The binder covered a mostly helical surface of a DUF7674 family protein from Actinomycetospora, where leucines and threonines lay among acidic side chains. It was a 64-residue minibinder that faced the target mainly with its second and third helices.

Target sequence: MGSNDDVPINEDDGRRVAEAIAATSSVAGELVRDHEAEHGEILPTLLLDEIGQWFVDTLGRDANACRAVDAVSELYETGDDDIQTIVVTGFLEAMPHVGHTGREVVDQLSGALRAELRGMENRTPN

Starting binder: MKEEREELEERYLPFFRELLRRGLEVREVRREVIEEFKRRGGKNPGDLDILFQAYVIEKMRELR

Predicted starting complex, target first:
């Protein structure tokens, strides 16, 4: 664990995102630890992309993935612009396009995240 | 600070546009960005996260 005196701004966002995700279940904690071990620090945009992939891969049927996604929703709803950008560019990027396998998981997203995704899709058609 | 981030993103812009042209799935994009960062001698993992974020932003701009 590095000292706070040496932590870049991105690493502070990484800790906030990682702690929110890891608190949801021991499985989510393992994902966060594996991510940090691979990269040497928390990379929050890539981490949330991995969480999104987990949610999609399990078709929104894994309770632990759903709890992690609830934490993503909370980060988006309460976060500043930087945190919201991390959620949009990481987590929402992992969501299936209209007409693709697993698209139904989008129905489980919070209204705010679902609205953001639809705004993105109006600018980036399939 | 901000100028350094913009310079980093600008150096990768041709690479991002090539990725967009290929139409890769996100897992493939993530792998490609990581590999290219390493190939160019990237050492700061925080830069990697910035670059992935920048790719997605560029995708939203180019496909409007």
């Amino acid at each position: 664990m590095g000292s706070n005196d040496d932590v870049p701004i991105n690493e502070d966002d990484g800790r906030r995102v990682a702690e929110a995700i890891a608190a949801t279940s021991s499985v989510a904690g393992e994902l966060v630890r594996d991510h940090e071990a691979e990269h040497g620090e928390i990379l929050p945009t890539l981490l949330l992309d991995e969480i999104g992939q987990w949610f999609v891969d399990t078709l929104g049927r894994d309770a632990n993935a759903c709890r992690a996604v609830d934490a993503v929703s909370e980060l988006y709803e309460t976060g500043d612009d930087d945190i919201q950008t991390i959620v949009v560019t990481g987590f929402l990027e992992a969501m299936p396009h209209v007409g693709h396998t697993g698209r139904e998981v989008v129905d489980q997203l919070s209204g705010a995240l679902r609205a953001e995704l639809r705004g993105m899709e109006n600018r980036t058609p399939n | 600070m901000k100028e350094e981030r913009e310079e980093l993103e600008e150096r990768y812009l041709p690479f991002f546009r090539e990725l967009l042209r290929r139409g890769l799935e996100v897992r493939e994009v993530r792998r490609e960005v990581i590999e290219e960062f390493k190939r160019r001698g990237g050492k700061n993992p925080g830069d990697l996260d910035i670059l992935f974020q920048a790719y997605v932003i560029e995708k939203m701009r180019e496909l409007r």

All structures and binding changes here were predicted by computer, and none was measured in the lab. Each design was made from, and compared with, the best one so far, called the parent sequence. Replacements always refer to the binder.

## Design 1: V26D+R27E+R30K

When V26D+R27E+R30K was introduced, the predicted complex was weaker. All three sites were in the binder's second helix. Val26 had rested against target Glu93, and Asp26 put a negative charge beside that acid. Arg27 had made a salt bridge to target Asp57 and a hydrogen bond to target Gln53, and Glu27 lost both. Lys30 kept arginine's salt bridge to target Asp49. Adding acids to an acidic surface was the likely problem, though neither was tested alone.

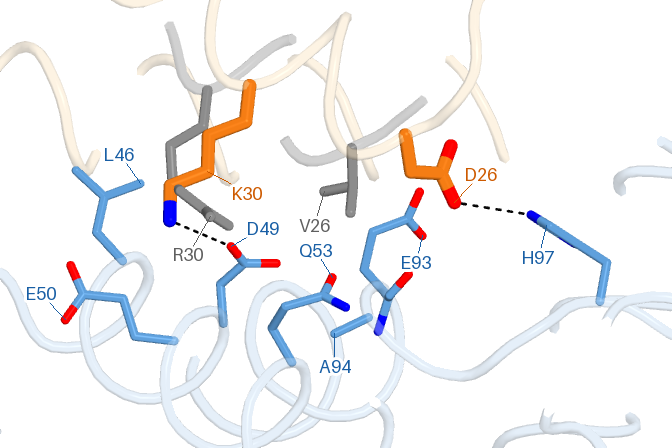
R30K and V26D near target Leu46, Asp49 and Glu93, with old side chains gray, new ones orange and target residues blue. Here and below, any dashes link polar atoms that lie close in one sampled model; the discussion ignores those that don't recur across predictions.

## Design 2: D49T

Computationally, the binder carrying D49T bound very unfavorably compared with the parent sequence. Binder Asp49, in the third helix, had nestled against target Leu43, Pro44 and Thr45, hydrogen bonding to the Thr45 side chain and the backbone of Thr45 and Leu46. A carboxylate suits exposed backbone amides, and a short, neutral threonine probably could not substitute. The variant had no reliable predicted placement.

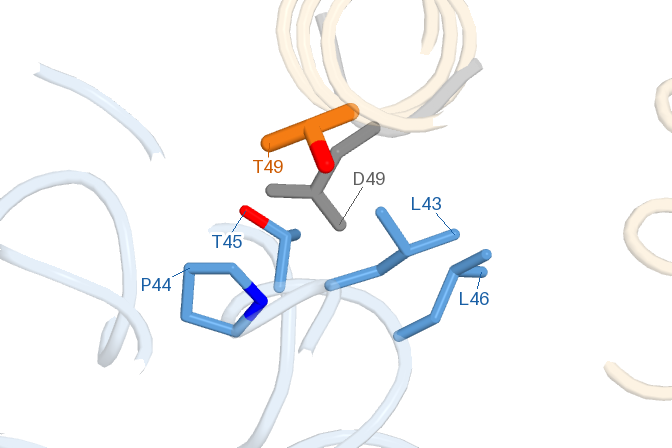
D49T, laid onto the earlier design's pose, with target Leu43, Pro44, Thr45 and Leu46.

## Design 3: Q53H

Against the parent sequence, Q53H was predicted to be much weaker. One helical turn along, binder Gln53 had hydrogen bonded to target Thr45 and lain against target Thr85 and Thr89. Histidine can also form hydrogen bonds, but its rigid ring may have fitted poorly among the threonines. The modelled pose was too uncertain to tell.

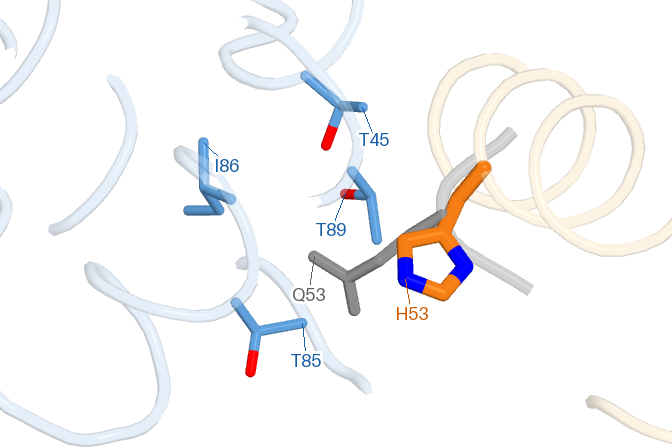
Q53H with target Thr45, Thr85, Ile86 and Thr89.

## Design 4: F52M

Under F52M, predicted affinity for the target went down sharply. Binder Phe52, also in the third helix, had covered target Thr45, Leu46 and Asp49, whereas Met52 reached only Leu46. Binder Gln53 and Ile57 also came away from target Thr89. The replacement may have loosened the helix's fit beyond its own site.

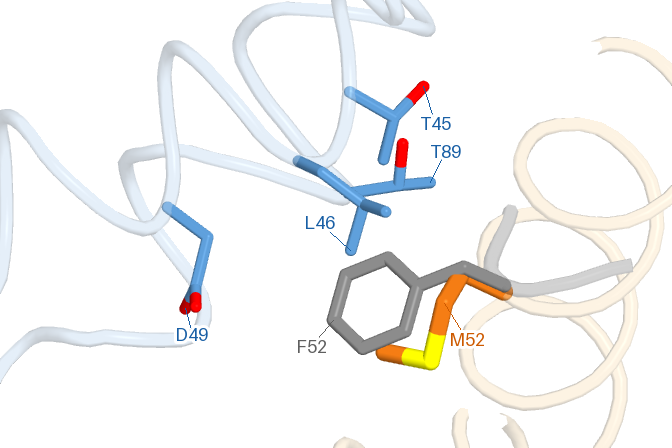
F52M with target Thr45, Leu46, Asp49 and Thr89.

## Design 5: V56L

Of the parent sequence and the V56L variant, the better predicted binder was the parent. Leucine touched target Thr89 and Glu93 just as binder Val56 had, but the neighboring binder Ile57 lost touch with Thr89. Leucine's forked end may have nudged the helix, though the contacts offered little explanation.

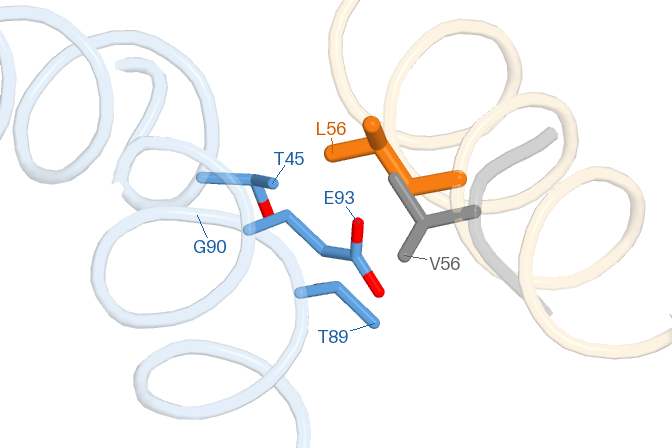
V56L with target Thr45, Thr89, Gly90 and Glu93.

## Design 6: Q53K

With Q53K introduced, the modelled complex was far weaker, and its arrangement was uncertain. Glutamine's neutral amide can both donate and accept hydrogen bonds, which suited its place by target Thr45. Lysine can only donate, and its charge would probably have been costly to bury among threonines.

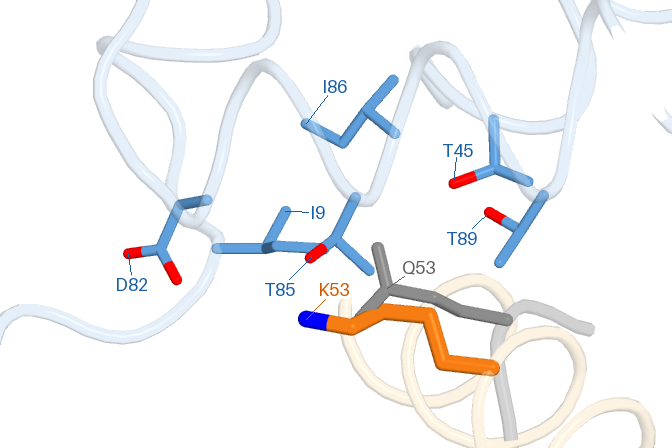
Q53K with target Thr45, Asp82, Thr85 and Thr89.

## Design 7: R30K+G46D+Q53E

In the prediction, the binder carrying R30K+G46D+Q53E bound much less favorably than the parent sequence. No trustworthy pose emerged. Binder Arg30 had paired with target Asp49, and binder Gly46 had only grazed the target around Glu41 and Leu43. Asp46 added an acid near that glutamate, while Glu53 put a charge on the binder's partner for target Thr45. Either could have hurt, but their effects could not be separated.

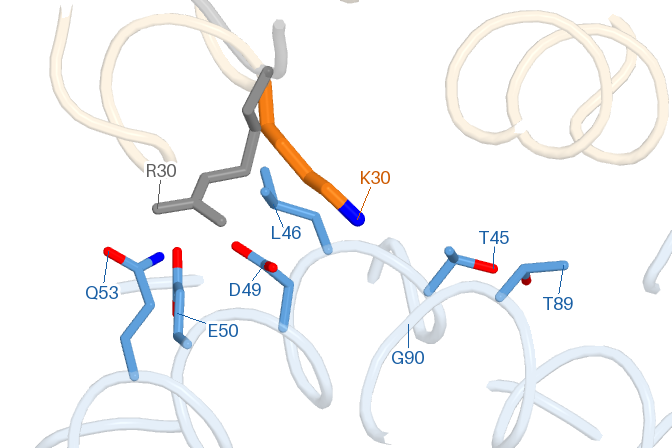
R30K with target Leu46, Asp49, Glu50 and Gln53.

## Design 8: P45Y

Set beside the parent sequence, P45Y was far weaker in the model. Binder Pro45, early in the third helix, had leaned on target Glu41. Tyr45 kept that contact and added target His39, so the contacts did not explain the drop. Proline often favors the start of a helix, and its rigidity may have mattered more than extra surface.

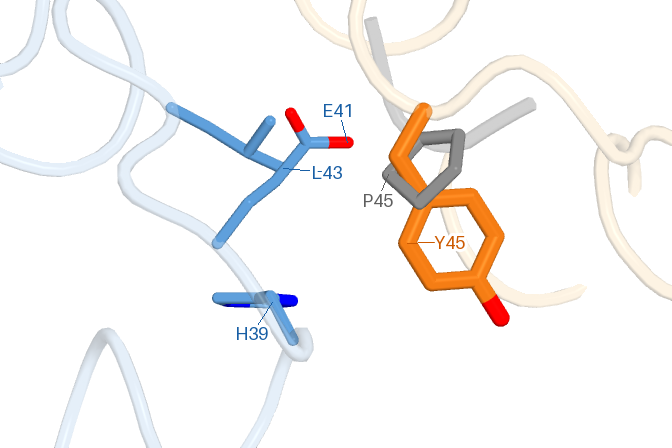
P45Y with target His39, Glu41 and Leu43.

## Design 9: F52N+M60L+R64K

Under F52N+M60L+R64K, computed affinity held roughly steady, and the parent sequence was kept. Of phenylalanine's partners, Asn52 retained only target Leu46. Leu60 stayed on target Met120 but lost Thr124, and Lys64 gave up a backbone hydrogen bond to target Arg123. Meanwhile, binder Arg30 gained a hydrogen bond to the backbone of target Thr89, which may have compensated. A ring at binder position 52 was evidently dispensable in this combination.

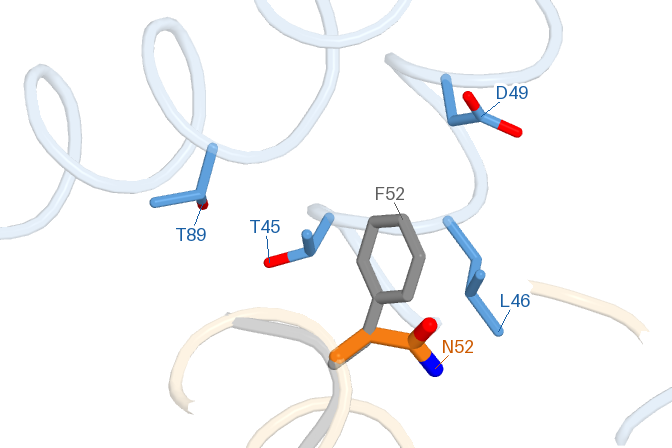
F52N with target Thr45, Leu46, Asp49 and Thr89.

## Design 10: F52Y

Between the parent sequence and the F52Y variant, the model preferred the variant. Binder Tyr52 kept the ring's contacts with target Thr45, Leu46 and Asp49, and added a hydrogen bond to that aspartate. Binder Pro45 also settled against target Leu43. Tyrosine probably suited a site where a nonpolar patch bordered an acid, offering a ring to one and a hydroxyl to the other. This design became the parent sequence.

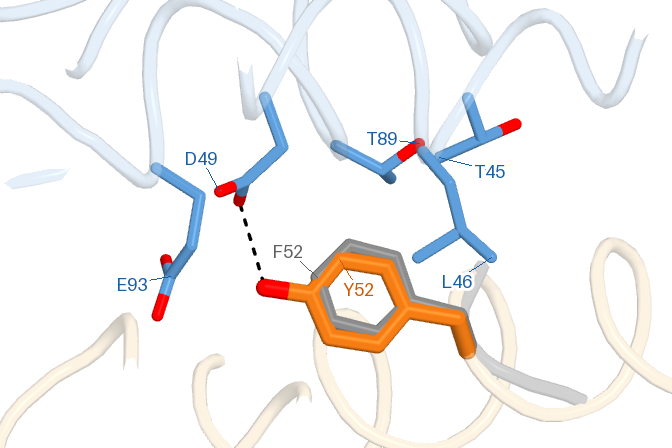
F52Y with target Thr45, Leu46, Asp49 and Thr89.

## Design 11: V56R

When V56R was added, the predicted complex was much weaker. Binder Arg56 kept valine's contacts with target Thr89 and Glu93, formed a salt bridge with target Asp49 and hydrogen bonded to the Thr89 backbone. However, binder Gln53 lost its hydrogen bond to target Thr45. Making room for arginine may have cost more than the new bonds returned.

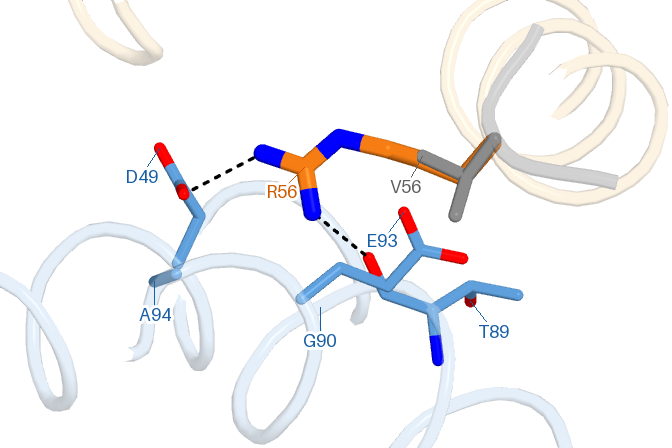
V56R with target Asp49, Thr89, Gly90 and Glu93.

## Design 12: P45M+L48T+M60V

Computationally, P45M+L48T+M60V compared very poorly with the parent sequence, and the binder could not be placed with confidence. Binder Pro45 had touched target Glu41 and Leu43, binder Leu48 had met target Leu43 and Leu46, and binder Met60 had reached target Met120. The replacements removed a rigid proline and shortened two hydrophobic side chains, plausibly loosening both ends of the helix.

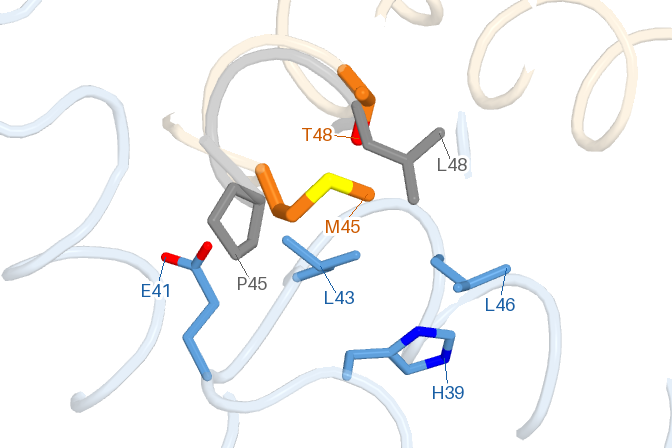
P45M and L48T with target His39, Glu41, Leu43 and Leu46.

## Design 13: V26I+V56M+M60R

V26I+V56M+M60R was predicted to be stronger than the parent sequence. Binder Ile26, like the valine in this parent, only brushed the target. Met56 preserved the contacts with target Thr89 and Glu93, perhaps because an unbranched, neutral chain could adapt to the space. Arg60 kept methionine's contact with target Met120 and added a salt bridge to target Glu93 and a hydrogen bond to target Thr124. That was the most visible gain, but no design isolated it. All three replacements were carried forward.

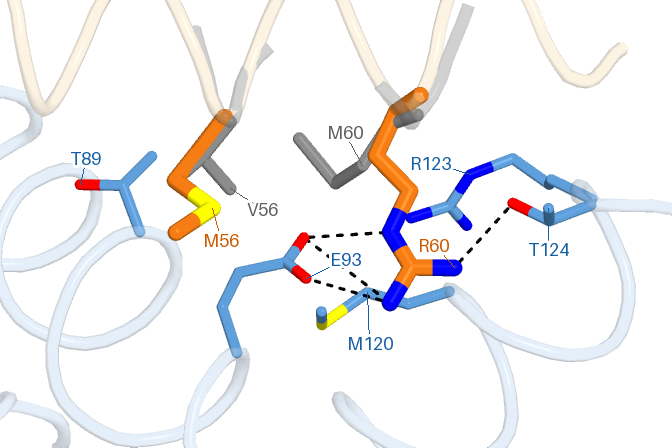
M60R and V56M with target Thr89, Glu93, Met120 and Thr124.

## Design 14: E58Y

Under E58Y, predicted affinity went up, and the replacement joined the parent sequence. Neither glutamate nor tyrosine at this third-helix position made lasting contact with the target. Nearby, binder Gln53 traded packing against target Thr85 for Thr45, and binder Ile57 regained target Thr89. The benefit was presumably indirect, perhaps from a reseated helix or less negative charge near an acidic target.

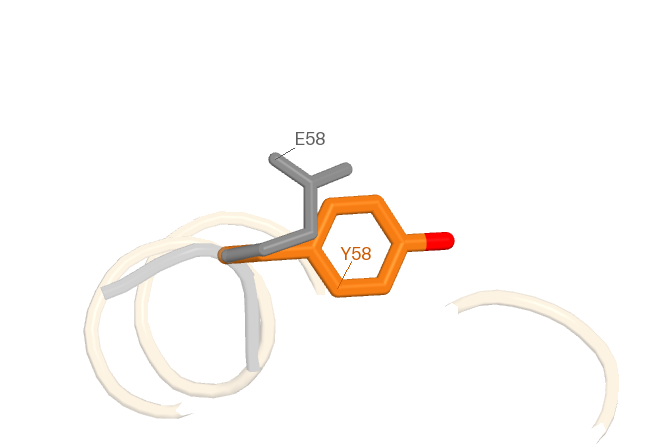
E58Y, with no target residue close enough to be drawn.

## Design 15: R27Q+R60F+R64M

Of the parent sequence and the R27Q+R60F+R64M variant, the parent was by far the better predicted binder. Gln27 lost arginine's bonds to target Gln53 and Asp57, and Phe60 lost those to target Glu93 and Thr124. Binder Lys59 also parted from Glu93. Phe60 and Met64 found new contacts, including target His97 and Glu121, and Met64 removed a positive charge near target Arg123. These gains apparently could not replace the salt bridges.

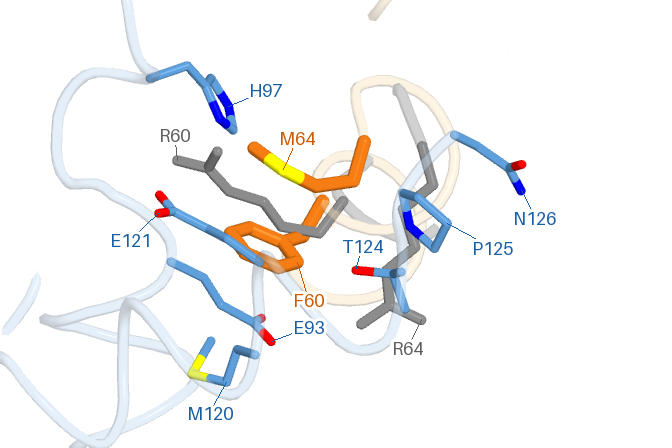
R60F and R64M, with the old binder laid onto the new pose, near target Glu93, His97, Glu121 and Thr124.

## Design 16: L48I+K59V+R60S

Introducing L48I+K59V+R60S left the modelled complex far weaker. Binder Lys59 and Arg60 had both paired with target Glu93, but Val59 made no stable contact and Ser60 scarcely reached the target. At the helix's other end, Ile48 kept target Leu43 but lost Leu46. Both charge pairing and hydrophobic packing suffered, so no single replacement could be blamed.

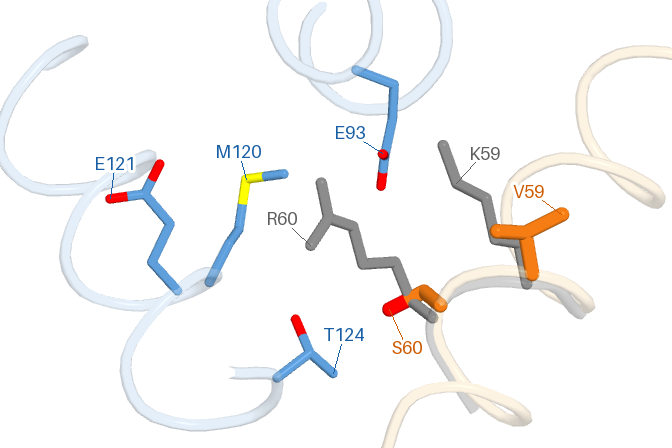
R60S and K59V with target Glu93, Met120, Glu121 and Thr124.

## Design 17: R30K

In the model, the binder carrying R30K bound comparably to the parent sequence, which stayed in place. Lysine lost arginine's contact with target Glu50 but kept target Leu46 and the salt bridge to target Asp49. Either long, positive side chain seemed to serve, suggesting that the other replacements caused the losses in designs 1 and 7.

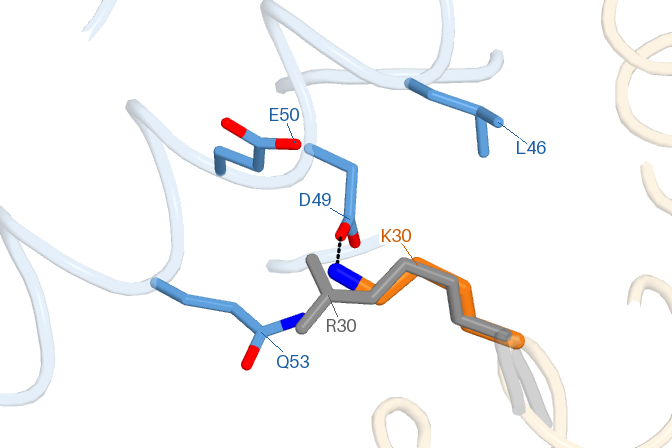
R30K with target Leu46, Asp49, Glu50 and Gln53.

## Design 18: L48A

Compared with the parent sequence, L48A was predicted to be much weaker and was not kept. Binder Leu48 had lain against target Leu43 and Leu46, while alanine held neither. Binder Asp49, Tyr52 and Arg60 also lost some packing. This suggested that the small leucine cluster helped seat the whole helix.

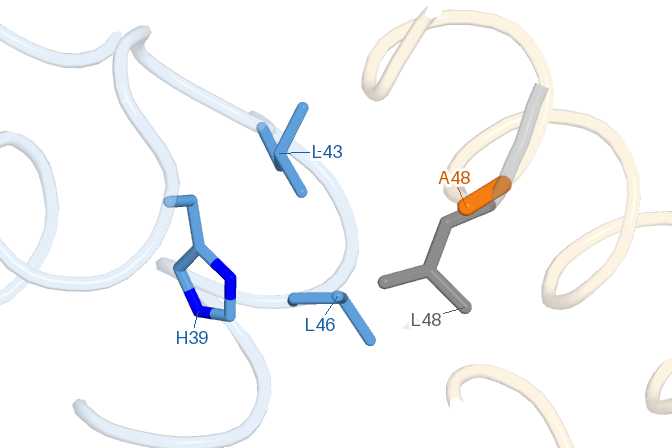
L48A with target His39, Leu43 and Leu46.

## The resulting sequence

The best design overall was design 14, carrying V26I+F52Y+V56M+E58Y+M60R. It had a confidently modelled interface and was predicted to bind far better than the starting binder.

Final binder: MKEEREELEERYLPFFRELLRRGLEIREVRREVIEEFKRRGGKNPGDLDILYQAYMIYKRRELR

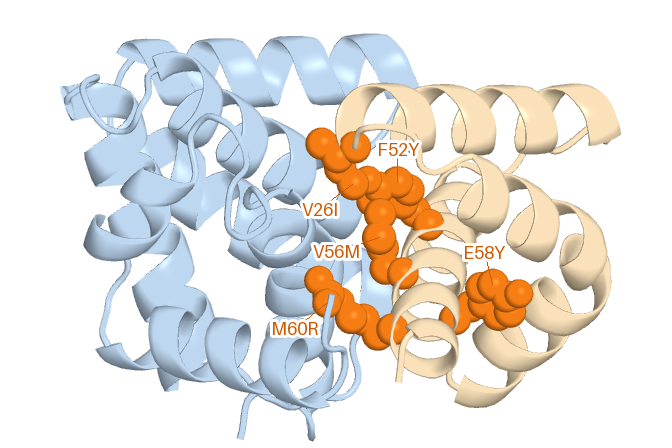
The whole final complex, with the target pale blue, the binder pale orange and the side chains that differ from the start as orange spheres.

## What this target wants

The predictions favored a third helix anchored on the target's Leu43 to Leu46 stretch. On the binder, that meant a rigid Pro45, a hydrophobic Leu48, Asp49 to hydrogen bond with the target backbone, and a neutral Gln53 to meet target Thr45. Tyrosine was preferred at binder position 52, where it could both pack and bond to target Asp49.

Around that core, the predictions favored long, positive binder side chains facing the target's acids: Arg27 for Asp57, arginine or lysine at 30 for Asp49, and Lys59 and Arg60 for Glu93. Apart from position 30, that evidence came from combined replacements, as did the support for Ile26 and Met56. Binder Tyr58 helped without direct contact.

The predictions argued against adding acids to the binder's second helix where it faced the target, shrinking its Leu48, or replacing its Pro45, Asp49 or Gln53. They also disfavored methionine at binder position 52 and leucine or arginine at 56, where even a new salt bridge came with a large predicted loss.